# A nanobody against a bacterial phytanoyl-CoA dioxygenase

The surface this nanobody covers on its target, a bacterial phytanoyl-CoA dioxygenase, is mostly helical, with leucines and small polar residues lying among glutamates. The structures and binding effects described here are computed, not measured, and may be mistaken.

Target sequence: MDWRETFIQELRRDGFALRPQAASPELLSLLESVFPPSTTAPSEAPRRGGQRNVLDVPAAVTAASEGLGVRALAQSVLGRECFVARALLFDKTAEANWKVRWHQDLTIAVREQRETPGFGPWTHKEGVTHTLAPDSLLNRMLALRIHLDDCGEENGPVRVLPGTHLQGRLTEADINDKKARIAPVTCLARRGDVLAFHPLLLHASSPATKPGHRRVLHLEFAADELPDGLEWRWKV

Starting nanobody: EVQLVESGGGLVQAGESLRLSCAASGSTSGIYFMGWYRQPPGKQREGVAAIVLDKFKLYAESVKGRFAISKANAKNTVYLQMNSLRPEDTAVYYCKVYQGVRKYWGQGTQVTVSS

The predicted pose of the binder on its target:
Amino acid sequence: MDWRETFIQELRRDGFALRPQAASPELLSLLESVFPPSTTAPSEAPRRGGQRNVLDVPAAVTAASEGLGVRALAQSVLGRECFVARALLFDKTAEANWKVRWHQDLTIAVREQRETPGFGPWTHKEGVTHTLAPDSLLNRMLALRIHLDDCGEENGPVRVLPGTHLQGRLTEADINDKKARIAPVTCLARRGDVLAFHPLLLHASSPATKPGHRRVLHLEFAADELPDGLEWRWKV
Amino acid sequence: EVQLVESGGGLVQAGESLRLSCAASGSTSGIYFMGWYRQPPGKQREGVAAIVLDKFKLYAESVKGRFAISKANAKNTVYLQMNSLRPEDTAVYYCKVYQGVRKYWGQGTQVTVSS
Repeated sequence: MDWRETFIQELRRDGFALRPQAASPELLSLLESVFPPSTTAPSEAPRRGGQRNVLDVPAAVTAASEGLGVRALAQSVLGRECFVARALLFDKTAEANWKVRWHQDLTIAVREQRETPGFGPWTHKEGVTHTLAPDSLLNRMLALRIHLDDCGEENGPVRVLPGTHLQGRLTEADINDKKARIAPVTCLARRGDVLAFHPLLLHASSPATKPGHRRVLHLEFAADELPDGLEWRWKV
Repeated sequence: EVQLVESGGGLVQAGESLRLSCAASGSTSGIYFMGWYRQPPGKQREGVAAIVLDKFKLYAESVKGRFAISKANAKNTVYLQMNSLRPEDTAVYYCKVYQGVRKYWGQGTQVTVSS
């Protein structure tokens, strides 16, 4: 079984999989030219704990995801041509260093609020409309994280509870039960590693104990049109 | 609108070389990605090579070391030099460009590699 079939099998079973050095040196050079370690340009969106929406520069996201690397990997997993529906640059620094509690990724970005069965409640932040999405849609999406910096124990790595993507949206009581019964896995990574995970996989992170730059380009892939005239905010 | 014309396909024997070209015309300002994709018989279309921001060259693992992508000084023509061709390289080869979030495909050129 080649590495791709193993990767897909692990991802389906565990809800996450790591592909070591999936980002080539050429791709990393491209990403650093587009997303430098610091920016002096004002953000069009307010900073949110060391994360920045990067879909206001769709050429950069397209250049990062298209072709031979991470988009092709997402297409293999989803079984269809796909697009980036949301993209975030995470960077834990001394100024933006915080903990994320155990959760599932339940929201999508849409063009505008439209009453749609299975969608809601709606939030409107920083000019972007978000909605909780039904499990059936979230089950057909994939997150890929390209690591631009090493992420060791001291850098606030993501932790996951394997297999927790298989039971749909979990209540707080369900989450507490899973936390008590499943040993977490810490997803250490090196620069150039790609971590994939299912949106419904329970994950968390701790604050970095020695914060510096820990940059991660987080891409959320989807392949489906939305029902009843609801539209994705971005399809890159 | 951007229009793409591929050329240079054909029938060759294993081990031989071909050079594909793709000329972009129309409203070409702002093109930042030019790439090659291929669709083997009975399979889904897959990425082969791309040049991004006129600088970064990306390749599929299956062609790395054998294929080379380049762009002419005119910036609107991309080439794919295909060396050491194998029967599994047999496919319709498509040019793709991005301009913002808009994507454009060429009509394709057939490459057939006989054993």

Numbering is sequential along each chain, with no antibody scheme. At the start, the binder's CDR2 loop covers target Leu27, Leu30 and Leu68, CDR1 meets target Thr62, and CDR3 and the framework approach target Glu66. Each candidate makes its substitutions in the reference, the best binder so far, and is compared with it.

## Around the target's Thr62 and Glu66

What follows from changing Tyr59 to Glu and Tyr98 to Glu? Predicted affinity falls sharply. Tyr59 in CDR2 only grazes target Leu68, but Tyr98 in CDR3 rests on target Thr62 and Glu66 and hydrogen-bonds to the latter. The candidate has no reliable pose, though repulsion between Glu98 and that glutamate is a plausible cause.

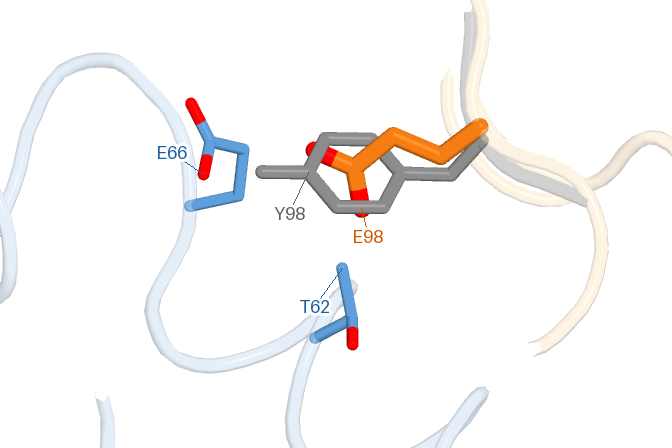
Tyr98 to Glu near target Thr62 and Glu66, overlaid on the earlier pose, with the old side chain gray, the new one orange and target residues blue. Only one of the repeated predictions is pictured each time, with dashes for its possible hydrogen bonds; the text follows the consensus of the predictions, so the two can differ.

How does the binder fare with Phe56 to Ser and Tyr98 to Asp? It underperforms badly in silico, and its placement becomes uncertain. Serine gives up the CDR2 ring that covers target Ser29, Leu30 and Ser33, while aspartate would again bring negative charge toward target Glu66. Either could be responsible.

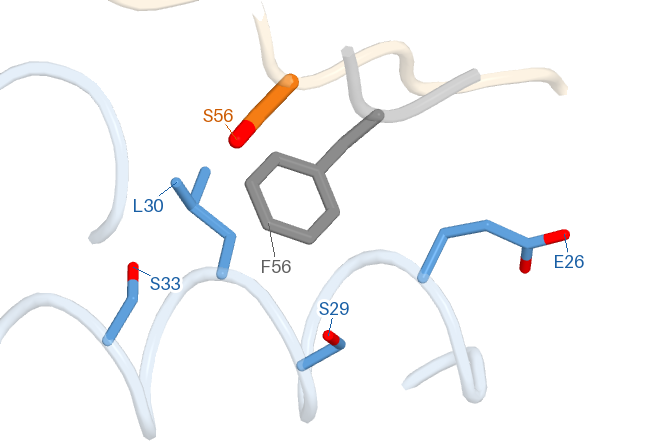
Phe56 to Ser beside target Glu26, Ser29, Leu30 and Ser33.

What about Tyr32 to Asp with Tyr98 to Lys? Predicted affinity rises, and this candidate becomes the reference. In CDR1, Asp32 gives up the tyrosine's contact with target Ala59 but still touches and hydrogen-bonds to target Thr62. Lys98 forms a salt bridge with target Glu66 and a hydrogen bond to target Ser65, and binder Leu53 now settles against target Leu30. Complementary charge is a likely contributor, although the two substitutions cannot be credited separately.

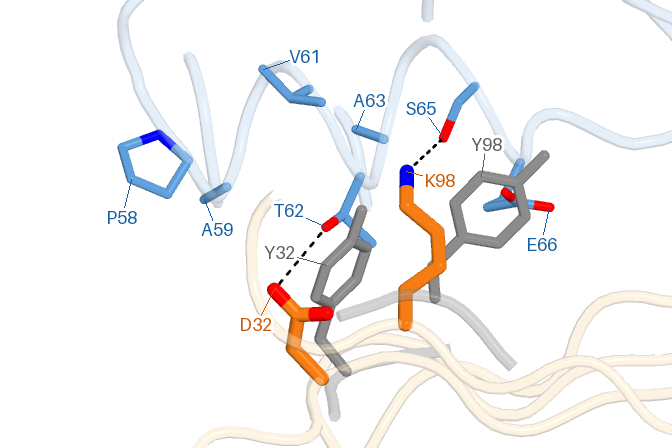
Tyr98 to Lys and Tyr32 to Asp, with target Ala59, Thr62, Ser65 and Glu66.

What is the effect of Asp32 to Ser and Leu53 to Val? The pair is predicted to be very harmful. Serine removes the carboxylate next to target Thr62, and valine shortens the CDR2 side chain that reaches target Leu30. With no dependable pose, the actual fate of those contacts is unknown.

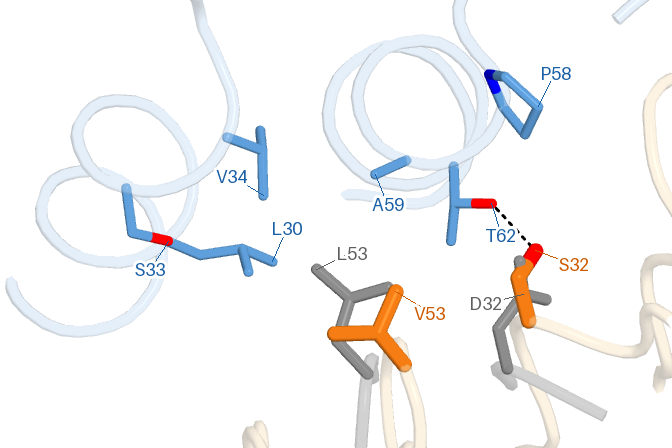
Asp32 to Ser and Leu53 to Val, with target Leu30, Ala59 and Thr62.

How do Leu53 to Gln and Lys98 to Ser compare with the reference? They are predicted to destabilize the complex. Polar Gln53 only skims target Leu30, Val34 and Val57. Ser98 brushes target Thr62 and loses the lysine's bonds to target Ser65 and Glu66, while binder Asp32 sits less snugly on Thr62. Both hydrophobic contact and charge pairing appear to suffer.

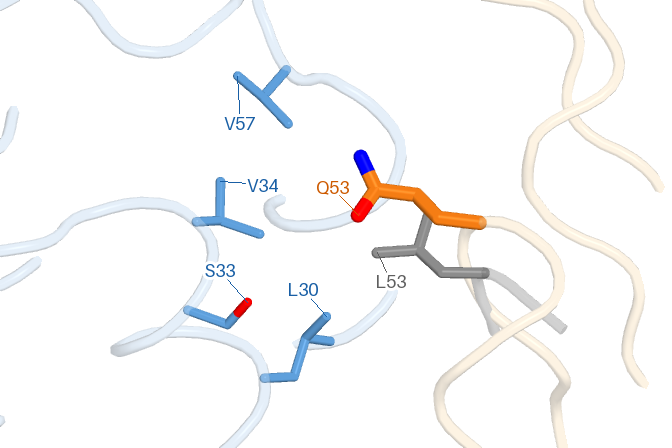
Leu53 to Gln among target Leu30, Ser33, Val34 and Val57.

What happens with Asp32 to Tyr and Lys103 to Glu? Predicted affinity falls a long way. The restored tyrosine lies across target Pro58, Ala59 and Thr62 without a hydrogen bond. In CDR3, a lysine that grazes target Lys235 and Val236 becomes an acid close to target Glu66, which probably repels it. Binder Leu53 also leaves target Leu30, and Lys98 loses its bond to target Ser65.

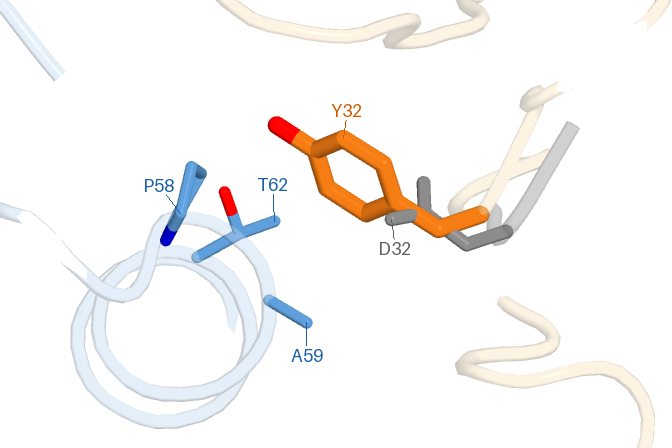
Asp32 to Tyr beside target Pro58, Ala59 and Thr62.

## CDR2 and the middle of CDR3

What comes of Phe56 to Tyr together with Val101 to Phe? This candidate outperforms the reference in silico and replaces it. Tyr56 covers target Ser29, Leu30 and Ser33 just as phenylalanine does. In CDR3, where valine has no lasting contact, Phe101 lies against target Asp56, Val57, Pro58 and Val61. Burying this largely nonpolar patch is the likelier source of the gain, though neither substitution is tested alone.

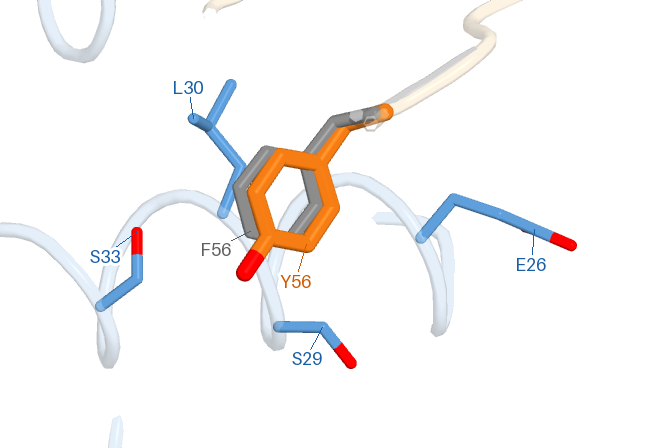
Phe56 to Tyr, with target Glu26, Ser29, Leu30 and Ser33.

Where do Tyr56 to Thr and Lys98 to Arg leave the design? Predicted affinity falls. Thr56 touches target Glu26 and Leu30 but no longer covers Ser29 and Ser33. Arg98 keeps the salt bridge to target Glu66 without the hydrogen bond to Ser65. Retaining the positive charge is therefore not enough to hold this candidate level.

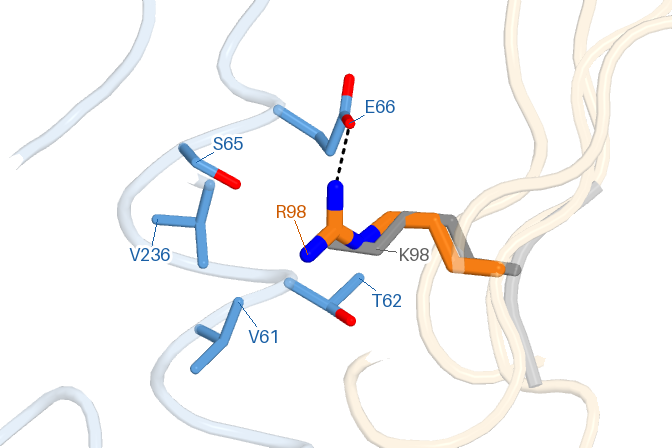
Lys98 to Arg near target Thr62, Ser65 and Glu66.

How does the complex respond to Asp32 to Ser and Tyr56 to Ile? They are predicted to destabilize it strongly. Ser32 loses the hydrogen bond to target Thr62, and Ile56 holds target Leu30 but neither flanking serine. Binder Lys98 gives up target Ser65 and comes near the like charge of target Arg71. New contacts from binder Val52 to target Ala63, and from Phe101 to target Leu55 in place of Val61, apparently do not compensate.

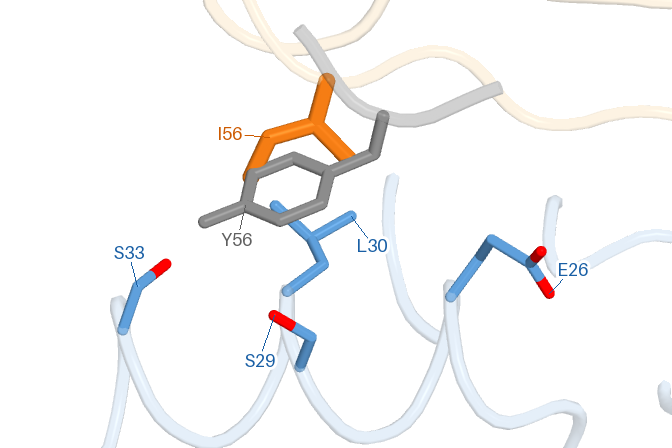
Tyr56 to Ile beside target Ser29, Leu30 and Ser33.

What do Leu58 to Phe and Gly100 to Asn do? They are predicted to be very harmful. In CDR2, Phe58 keeps the leucine's contacts with target Glu26, Leu27 and Leu68 and adds Leu30. In CDR3, Asn100 grazes target Pro58, as glycine does. These contacts do not explain the result.

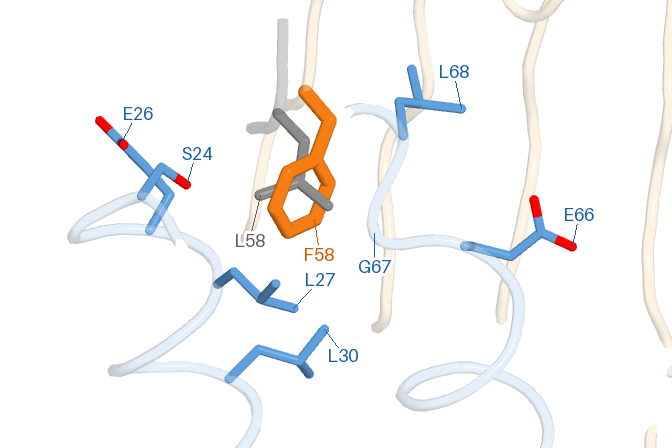
Leu58 to Phe among target Glu26, Leu27, Leu30 and Leu68.

What is the outcome of Asp32 to Pro and Ala50 to Pro? The candidate underperforms by a wide margin in silico. Pro32 cannot hydrogen-bond to target Thr62 through its side chain and hardly reaches it. Pro50 in CDR2 sits closer to target Leu68, and binder Val52 gains Thr62. However, binder Phe101 loses target Asp56 and Pro58, and framework Gln44 loses target Arg80. Proline's backbone constraints may be shifting the whole fit.

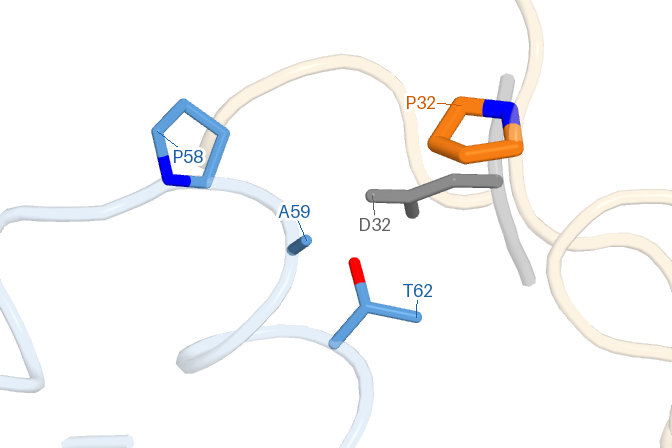
Asp32 to Pro near target Pro58, Ala59 and Thr62.

How does Leu53 to Lys with Tyr56 to Val turn out? Predicted affinity falls steeply, and no convincing pose emerges. Both original residues rest on target Leu30. A charged lysine and a short valine would probably cover that hydrophobic side chain less well.

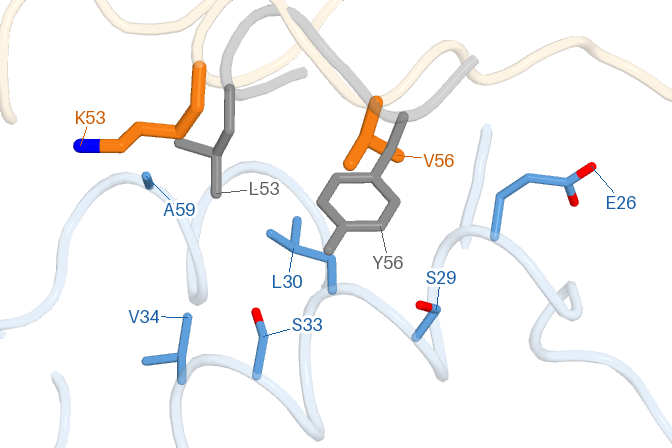
Tyr56 to Val and Leu53 to Lys, with target Ser29, Leu30 and Ser33.

## CDR1 and its neighbouring loops

What results from Asp32 to Tyr and Phe101 to Ser? The combination is predicted to destabilize the complex greatly. Tyr32 rests on target Ala59 instead of bonding to Thr62, and Ser101 leaves the patch around target Pro58 without steady contact. As in the earlier return to Tyr32, binder Leu53 loses target Leu30 and Lys98 loses target Ser65, suggesting that position 32 influences how the other loops sit.

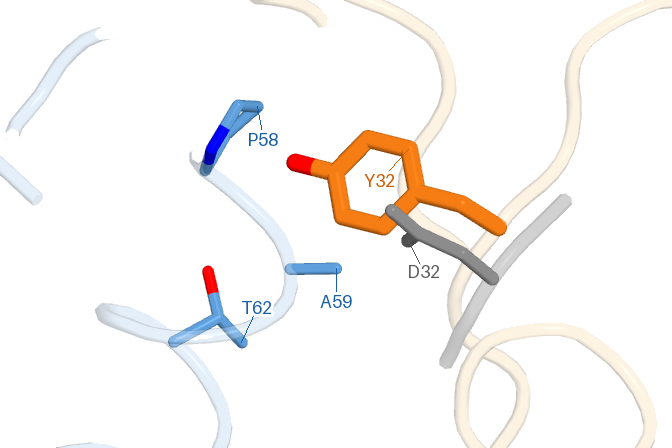
Asp32 to Tyr, with target Pro58, Ala59 and Thr62.

How do Asp32 to Glu and Val52 to Tyr perform? They underperform severely in silico, with no trustworthy pose. Glutamate keeps the charge but lengthens the side chain facing target Thr62, and tyrosine is far larger than the CDR2 valine against target Leu30. Crowding is a possible explanation.

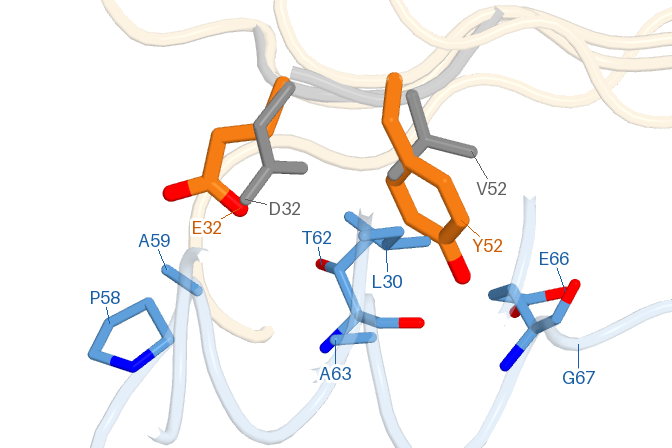
Val52 to Tyr and Asp32 to Glu, overlaid on the earlier pose near target Leu30, Thr62 and Ala63.

What does the binder make of Asp32 to Gly and Leu58 to Tyr? Predicted affinity falls heavily, and the pose is again unresolved. Glycine has no side chain to offer target Thr62, while tyrosine would bring bulk and a hydroxyl toward target Leu27 and Leu68.

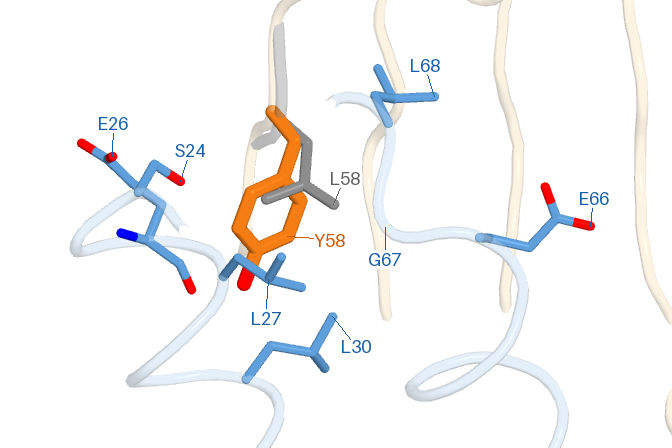
Leu58 to Tyr, overlaid on the earlier pose beside target Glu26, Leu27 and Leu68.

And what of Asp32 to Ser with Leu58 to Ile? These are predicted to be highly harmful, leaving no credible placement. Isoleucine matches leucine's size but branches closer to the backbone, which might alter its fit against target Leu27 and Leu68. Ser32 appears in other poorly performing candidates, however, so the isoleucine need not be at fault.

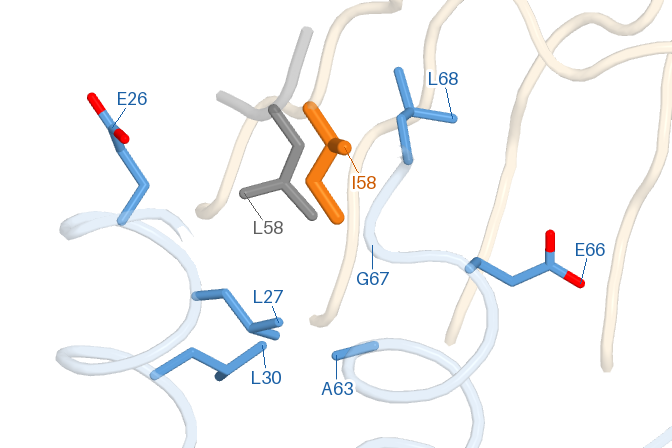
Leu58 to Ile among target Glu26, Leu27, Leu30 and Leu68.

What happens when Asp32 to Ser accompanies Gly100 to Phe? Predicted affinity falls markedly. Here Ser32 keeps the hydrogen bond to target Thr62 but loses the close packing, and Phe100 merely brushes target Pro58. Binder Lys98 again nears target Arg71. That repulsion or the loss of glycine's flexibility may matter, but the contacts explain the size of the drop only partly.

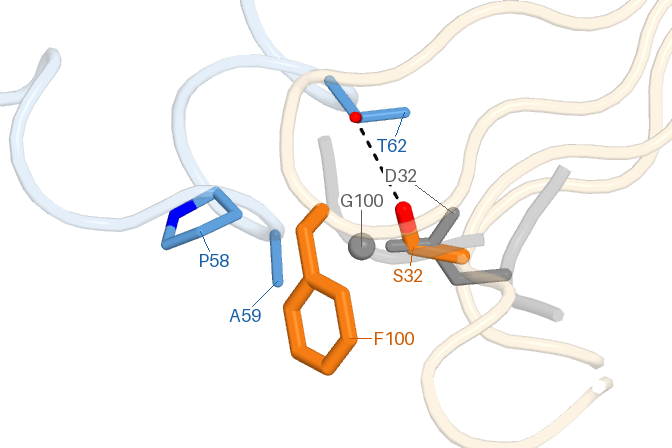
Asp32 to Ser and Gly100 to Phe, with target Pro58, Ala59 and Thr62.

## The whole interface

The best design carries Tyr32 to Asp, Phe56 to Tyr, Tyr98 to Lys and Val101 to Phe. It far outperforms the starting nanobody in silico, and its modelled interface is moderately confident.

Final nanobody: EVQLVESGGGLVQAGESLRLSCAASGSTSGIDFMGWYRQPPGKQREGVAAIVLDKYKLYAESVKGRFAISKANAKNTVYLQMNSLRPEDTAVYYCKVKQGFRKYWGQGTQVTVSS

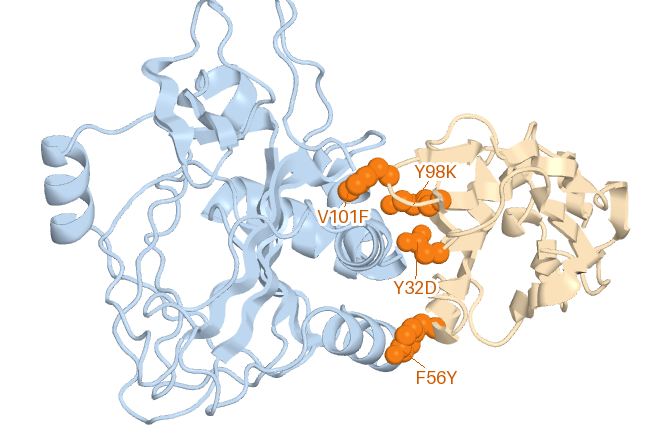
The final complex, with the target pale blue, the binder pale orange and side chains that differ from the start as orange spheres.

Because substitutions always come in pairs, preferences at single positions are inferences. The predictions favor surrounding target Glu66 with positive charge and hydrogen-bond donors, here binder Lys96, Lys98 and Tyr37, with Lys98 also reaching target Ser65. At target Thr62 they favor Asp32, which both bonds and packs closely.

On the nonpolar surfaces, they favor binder Val52 and Leu53 against target Leu30, an aromatic ring at 56 spanning target Ser29 to Ser33, Leu58 against target Leu27 and Leu68, and Phe101 on target Val57, Pro58 and Val61. Salt bridges from binder Lys64 to target Glu26 and from Arg45 to target Glu81 complete the modelled interface.

The predictions argue against acids at binder positions 98 and 103, nonaromatic residues at 56, polar or shorter ones at 53, and added bulk at 52, 58 or 100. Every candidate that replaces Asp32 also fares much worse, even when the hydrogen bond to target Thr62 survives.